Redesigning a nanobody against a Bacillus DUF2187 protein

The target, a DUF2187 domain-containing protein from Bacillus: MERTISTIKQGDYVQFPHRKDSSLKLTGYVVNILTNTIVVDISEMILSGKYKDIDTRQVVKHGRYKKVRVRKNKAS

The starting nanobody: QVQLVETGGGLVQPGGSLRLSCAASGFTISESYVGWARQVPGKGLEWVSRIRVDGGTDYQDSVKGRFTISRDNAKSTVYLQMNSLKPEDTAVYYCAKYEVTPGEVEMLWGQGTQVTVSS

A model of the two together, with the target as the first chain:
């Protein structure tokens, strides 16, 4: 079994399925990295108005999220 | 169009303080995630702090307790108060605005301001 070495860092963005509805994909940034989990803040997605009654902080097990690419552009 | 202009950098001795400012225009700062990132020569961009739309704040572990992010919505300005500065805080500091959608994140960032902590 291949051992996965975490490349995740605080401030990285991740996507993961909602615990109770796996068809719902949530995106947010890593606040804390713990032994078995990460804590992710998803408040920006909540403010878009699509997601009712979902906590803005989510605890996600390692292996249940993927890193999201961040497109970086200079402001004018 | 979005503009982010960082000021307030400079040379300071270890243990000193600086306050960075980010003048923002072209968007409402209270409706976006805004934060600070830094780049040390020879290393990648490192997240430092973020202020959320609801006003809550998050910090990289290495700066927690020493740095404070804040904003003044009326002045469209975001601040980073840096106390107890260490040589490892030496970097170019960038103000950043984030836009998050499912599966995609865009980061807009300014020209940066140099912070040098040295005796």

The nanobody's CDR1 and CDR2 loops meet target strand residues Tyr29, Asp41 and Arg57 and a helix bearing Ser43 and Glu44. CDR3 covers target Tyr13 and, with the framework after it, pairs backbone to backbone with target Arg71, Asn73 and Ala75. Numbering is sequential along each chain rather than by an antibody scheme. All structures and binding changes here are computed, and none is confirmed by measurement.

1. Does R52H hurt binding? No, it is predicted to be essentially neutral. In CDR2, Arg52 forms a salt bridge with target Asp41 but sits near the like charge of target Arg57. Histidine gives up both and hydrogen-bonds to target Tyr29, so the gains and losses may cancel. The starting design remains the current lead.

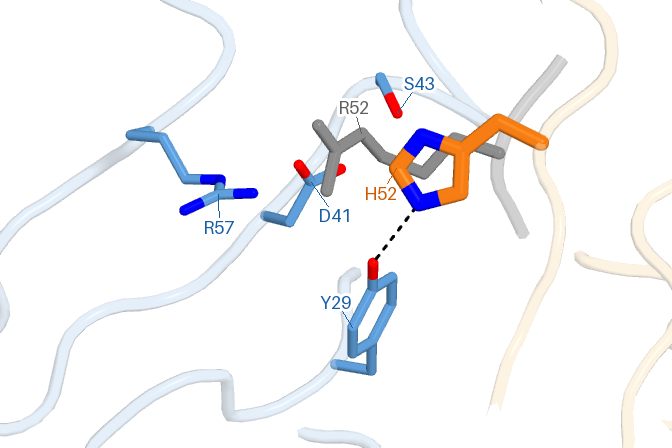
R52H with target Tyr29, Asp41, Ser43 and Arg57, showing the old side chain in gray, the new one in orange and target residues in blue. The close-ups each come from a single predicted structure, whose polar contacts are dashed; the text counts only contacts that most of the models share.

2. Is the V100I+L108H variant a stronger binder? No, it is predicted to bind about as well, and is not adopted. In CDR3, Ile100 rests against target Tyr13, Thr27 and Glu44 just as valine does, as suits a similar branched, nonpolar side chain. Binder Leu108 lies against target Asn73, whereas histidine only grazes Asn73 and Ala75.

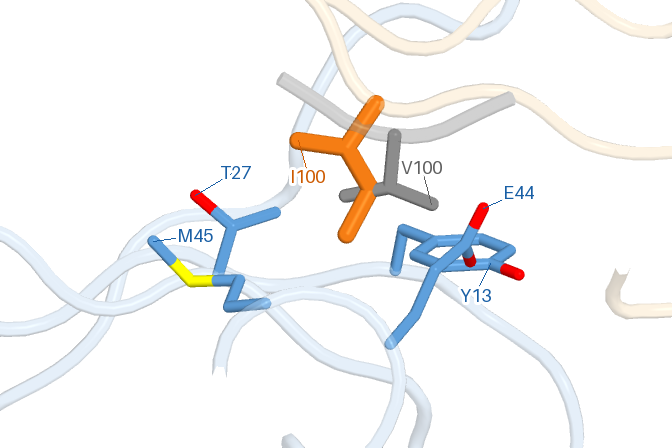
V100I with target Tyr13, Thr27, Glu44 and Met45.

3. How does Y33L+D58N fare against the current lead? It fares worse in the prediction. In CDR1, Leu33 keeps tyrosine's packing against target Tyr29 and Glu44 but loses its hydrogen bonds to Ser43 and Glu44. In CDR2, Asn58 lacks aspartate's salt bridge to target Arg57 and hydrogen bond to Tyr29. This step cannot divide the blame, and neither replacement is kept.

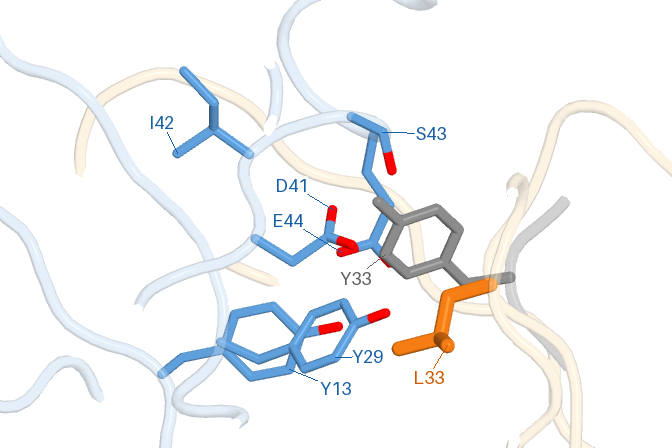
Y33L amid target residues including Tyr29, Ser43 and Glu44.

4. Does M107W help, hurt or make no difference? It hurts predicted binding badly. Met107 in CDR3 lies against target Lys72 while its backbone pairs with target Arg71 and Asn73. With tryptophan, the nanobody cannot be placed reliably. The bulky ring may not fit where the chains run so close.

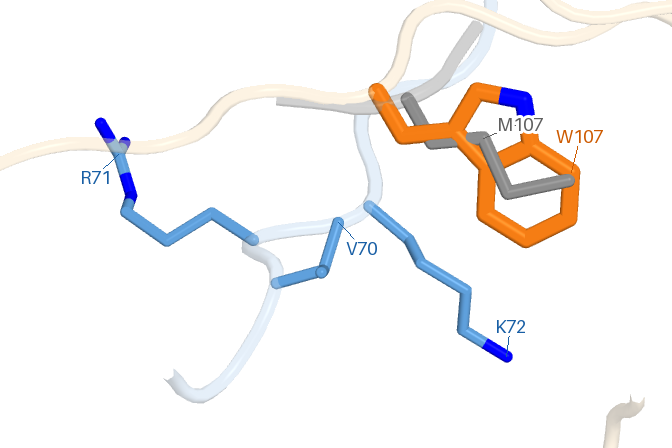
M107W with target Val70, Arg71 and Lys72.

5. R50Y+Y59L: keep or toss? Toss; predicted binding worsens. In CDR2, Arg50 leans on target Tyr13 and Tyr29, while binder Tyr59 just brushes target Gln10. Neither new residue holds a steady contact, and binder Tyr33 loses its hydrogen bonds to target Ser43. Losing arginine's contact with the aromatic rings is a plausible cause, though neither replacement is tested alone.

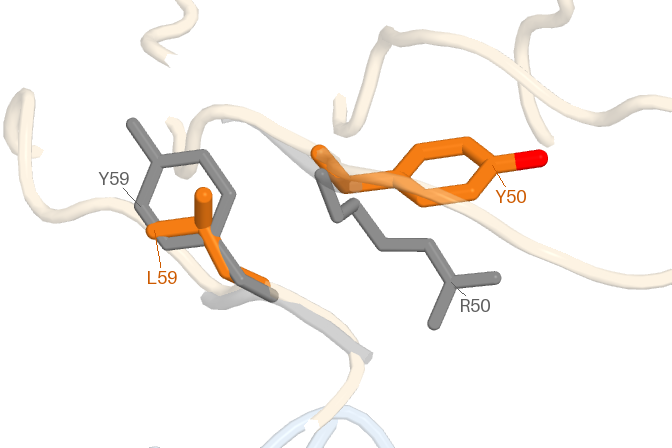
R50Y+Y59L, with the old binder laid onto the new pose and no target residue near enough to draw.

6. Does Y98I make a better, worse or equivalent binder? A far worse one, as computed. Tyr98 in CDR3 packs against target Tyr13, and the isoleucine variant has no dependable binding position. A shorter, branched side chain probably cannot stand in for the broad aromatic ring.

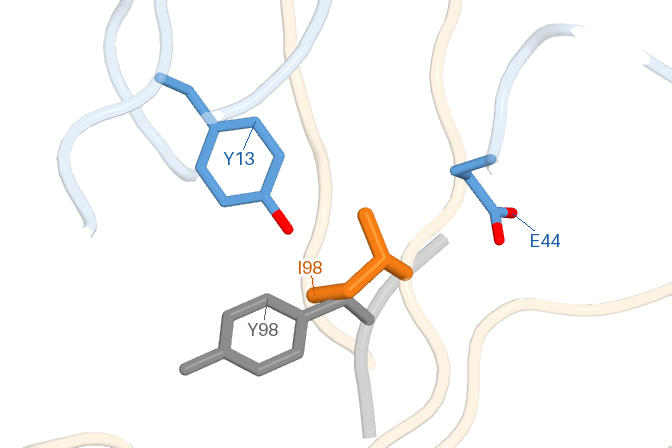
Y98I with target Tyr13 and Glu44.

7. Before V100A goes on an order sheet, does it hurt binding? Yes, predicted binding suffers. Binder Val100 nestles against target Tyr13, Thr27 and Glu44, but alanine only skims Glu44 and Met45. Since isoleucine preserves the packing in step 2, this spot seems to need more nonpolar bulk than a methyl group supplies.

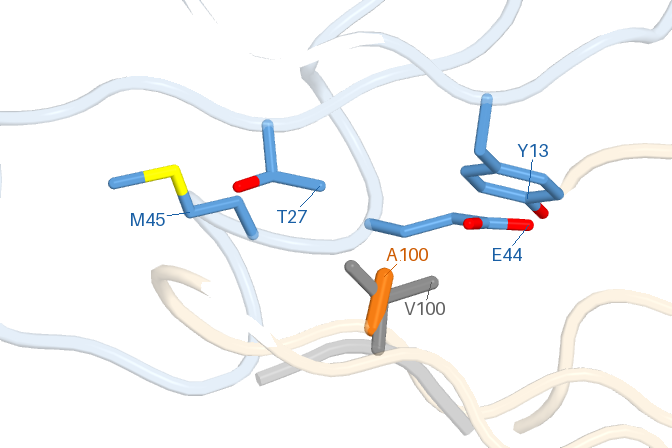
V100A with target Tyr13, Thr27, Glu44 and Met45.

8. Is the variant with D58N alone a stronger binder? No, it is predicted to be weaker. Binder Asn58 retains the hydrogen bond to target Tyr29 but loses the packing against Tyr29 and Val31 and the salt bridge to Arg57. Aspartate and asparagine are nearly the same size, which suggests that the charge matters in this arrangement of CDR2.

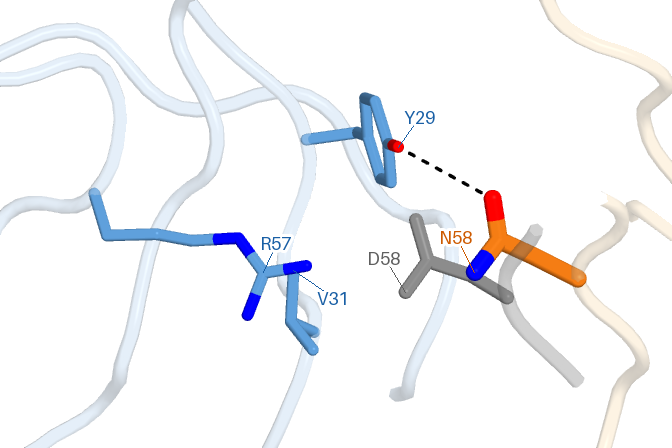
D58N with target Tyr29, Val31 and Arg57.

9. How does Y98G compare with the current lead? It is predicted to fare far worse. Glycine removes the side chain that meets target Tyr13 and may loosen CDR3, and no trustworthy complex emerges. Together with step 6, this points to a need for the tyrosine ring.

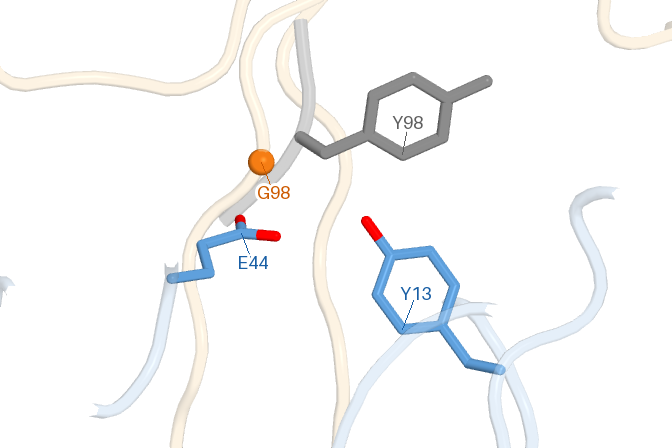
Y98G with target Tyr13 and Glu44.

10. How would you rate G56I: helpful, harmful or neutral? Helpful, by prediction, and this variant becomes the current lead. Gly56 in CDR2 has no lasting target contact, and isoleucine only lightly touches target Arg57. So small a contact hardly explains the gain, though replacing flexible glycine may steady the loop.

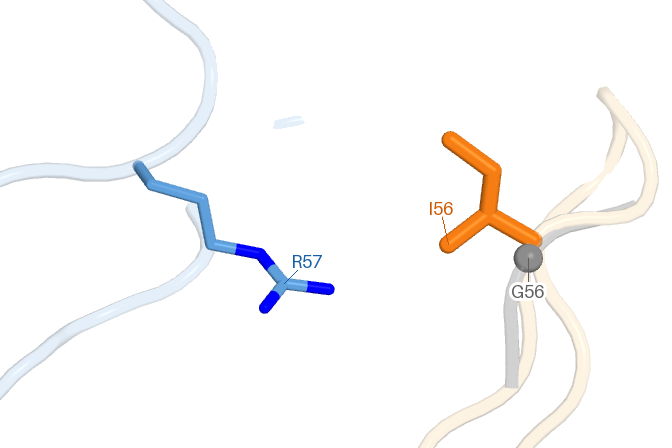
G56I with target Arg57.

11. R52N: keep or toss, binding-wise? Either, since predicted binding is about the same, so the current lead stands. Binder Arg52 here salt-bridges to target Asp41 and hydrogen-bonds to target Ser43 and Thr56. Asparagine still packs against Asp41 and Ser43 and hydrogen-bonds to Asp41. As with histidine, relief from repulsion by target Arg57 may offset the lost bridge.

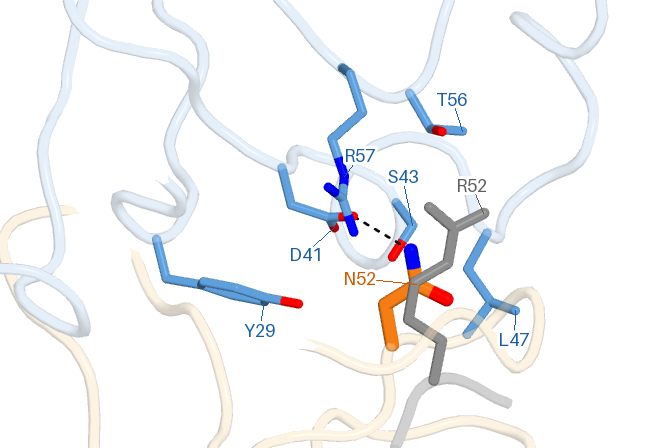
R52N amid target residues including Asp41, Ser43, Thr56 and Arg57.

12. Is the D58W variant better, worse or equivalent? Far worse in predicted binding. Binder Trp58 lies against target Gln10, Gly11 and Tyr29, but forfeits aspartate's hydrogen bond to Tyr29 and salt bridge to Arg57. Binder Trp47 also loses its packing with target Gln10. Added surface apparently cannot repay the lost polar contacts, and the large ring may disturb its neighbours.

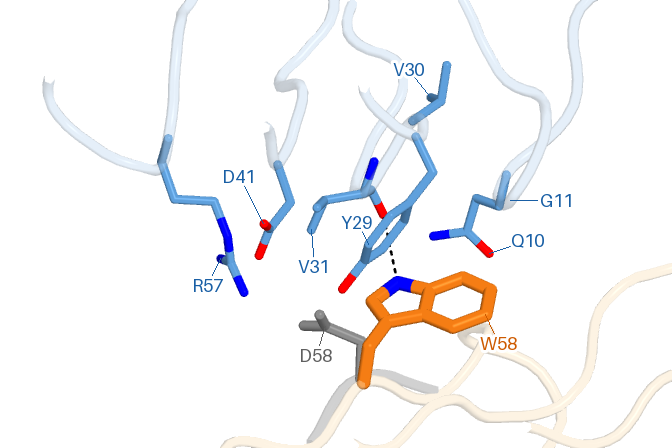
D58W amid target residues including Gln10, Gly11, Tyr29 and Arg57.

13. Does E104P hurt binding? Yes, binding is expected to suffer. In CDR3, proline keeps the packing of Glu104 against target Arg71 but cannot form its salt bridge. Binder Glu106 picks up a bridge to Arg71, so charge may not be the whole story. Binder Val100 loses its packing with target Tyr13, hinting that rigid proline reshapes the loop.

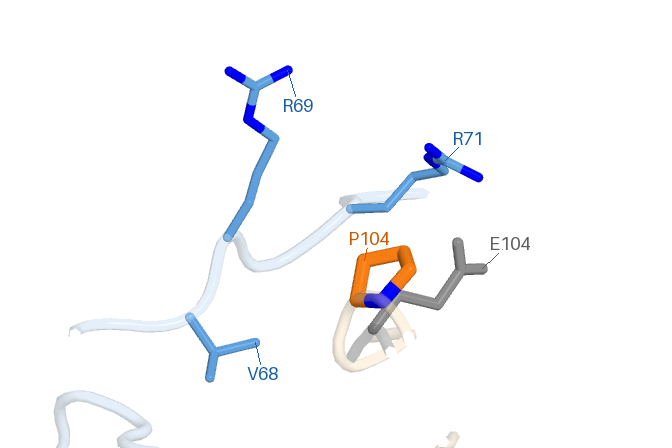
E104P with target Val68, Arg69 and Arg71.

14. Is D58M+V100R a stronger binder? No, it is modelled as much weaker, with no reliable placement on the target. Methionine removes the binder charge that pairs with target Arg57, while arginine puts a long, charged side chain where valine fits against target Tyr13, Thr27 and Glu44. Either could contribute.

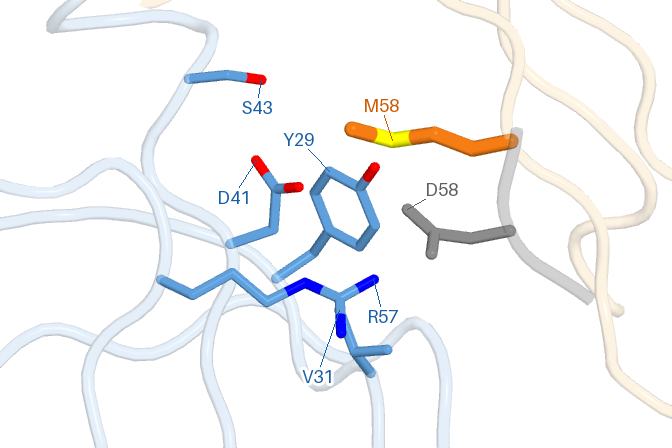
D58M with target Tyr29, Val31, Asp41, Ser43 and Arg57.

15. How does D58M fare by itself? Worse than the current lead, by prediction. Binder Met58 still packs against target Tyr29 but has neither aspartate's hydrogen bond nor its salt bridge, and binder Asp61 lets go of target Gln10. The drop is smaller than in step 14, suggesting that V100R adds harm there.

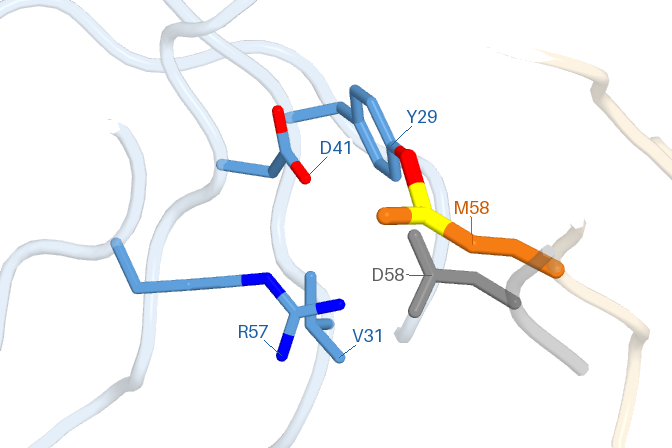
D58M with target Tyr29, Val31, Asp41 and Arg57.

16. Does Y33A help, hurt or leave binding unchanged? It helps predicted binding, and joins G56I in the current lead. Binder Tyr33 packs against target Tyr29, Ser43 and Glu44 and hydrogen-bonds to Ser43, whereas alanine bonds to Glu44 through its own backbone. Binder Glu31 now reaches target Leu47 and binder Arg50 reaches target Gly11, while some framework contacts disappear. Removing the ring may let the nanobody settle differently.

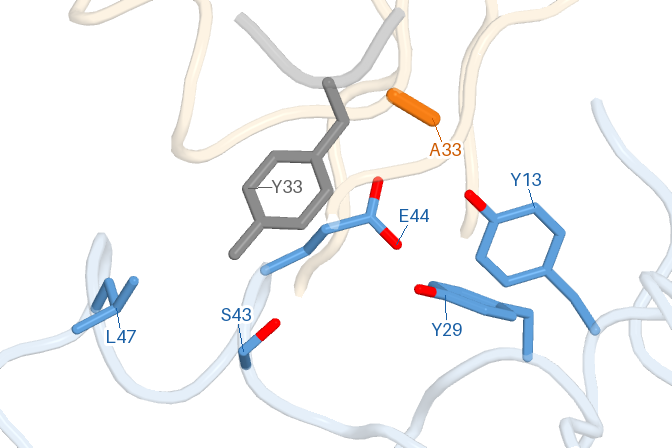
Y33A with target Tyr13, Tyr29, Ser43, Glu44 and Leu47.

17. R52H+D58N: keep or toss? Keep; predicted binding improves. In the Ala33 design, binder Arg52 merely packs against target Tyr29 and binder Asp58 has no stable target contact, so neither has a salt bridge to the target to lose. His52 keeps that packing and adds a hydrogen bond to target Glu44, while Asn58 rests against target Gly11. The changed surroundings may explain the contrast with steps 1 and 8, though neither replacement can take sole credit.

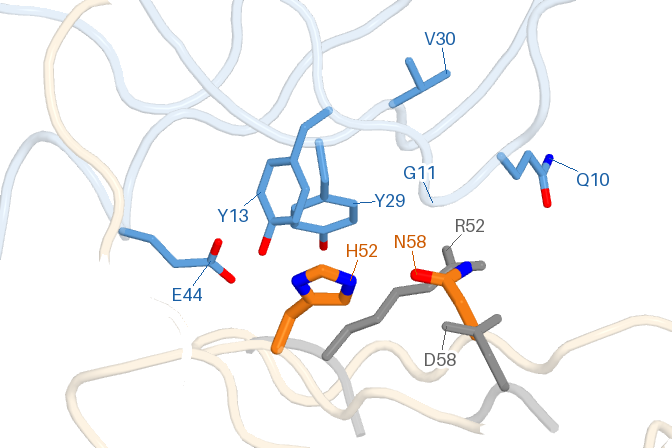
R52H+D58N amid target residues including Gly11, Tyr29 and Glu44.

The best design overall carries Y33A+R52H+G56I+D58N and is predicted to bind far better than the start, with a confidently modelled interface: QVQLVETGGGLVQPGGSLRLSCAASGFTISESAVGWARQVPGKGLEWVSRIHVDGITNYQDSVKGRFTISRDNAKSTVYLQMNSLKPEDTAVYYCAKYEVTPGEVEMLWGQGTQVTVSS

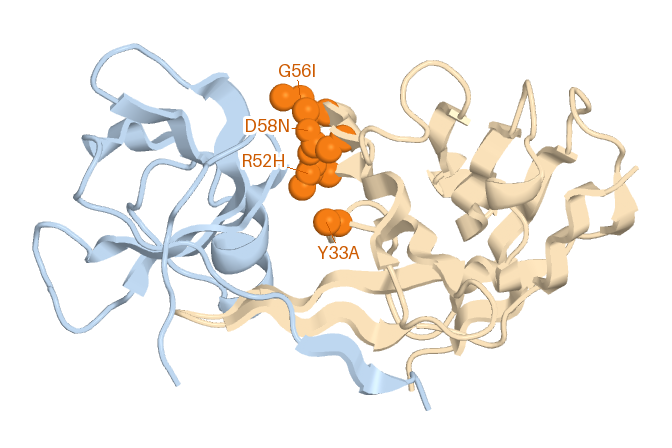
The final complex, with the target pale blue, the binder pale orange and side chains that differ from the start as orange spheres.

What does this target want from a binder? The predictions favor a CDR3 with aromatic Tyr98 and a medium-sized nonpolar residue at 100, both against target Tyr13. They also favor keeping Glu104 and the stretch where binder Val105, Met107 and Trp109 pair with the target backbone from Arg71 to Ala75. They disfavor isoleucine or glycine at 98, alanine and probably arginine at 100, proline at 104 and tryptophan at 107.

In the other loops, the predictions favor small Ala33 beside target Glu44, nonpolar Ile56, which ends up against target Tyr29, and probably keeping Arg50 against target Tyr13. Binder position 58 depends on context. While aspartate there pairs with target Arg57, every replacement tried is predicted to weaken binding. In the final design, binder Asp54 supplies that salt bridge, and the polar pair His52 and Asn58 is favored. An acidic partner for target Arg57 therefore seems worth preserving, whichever position provides it.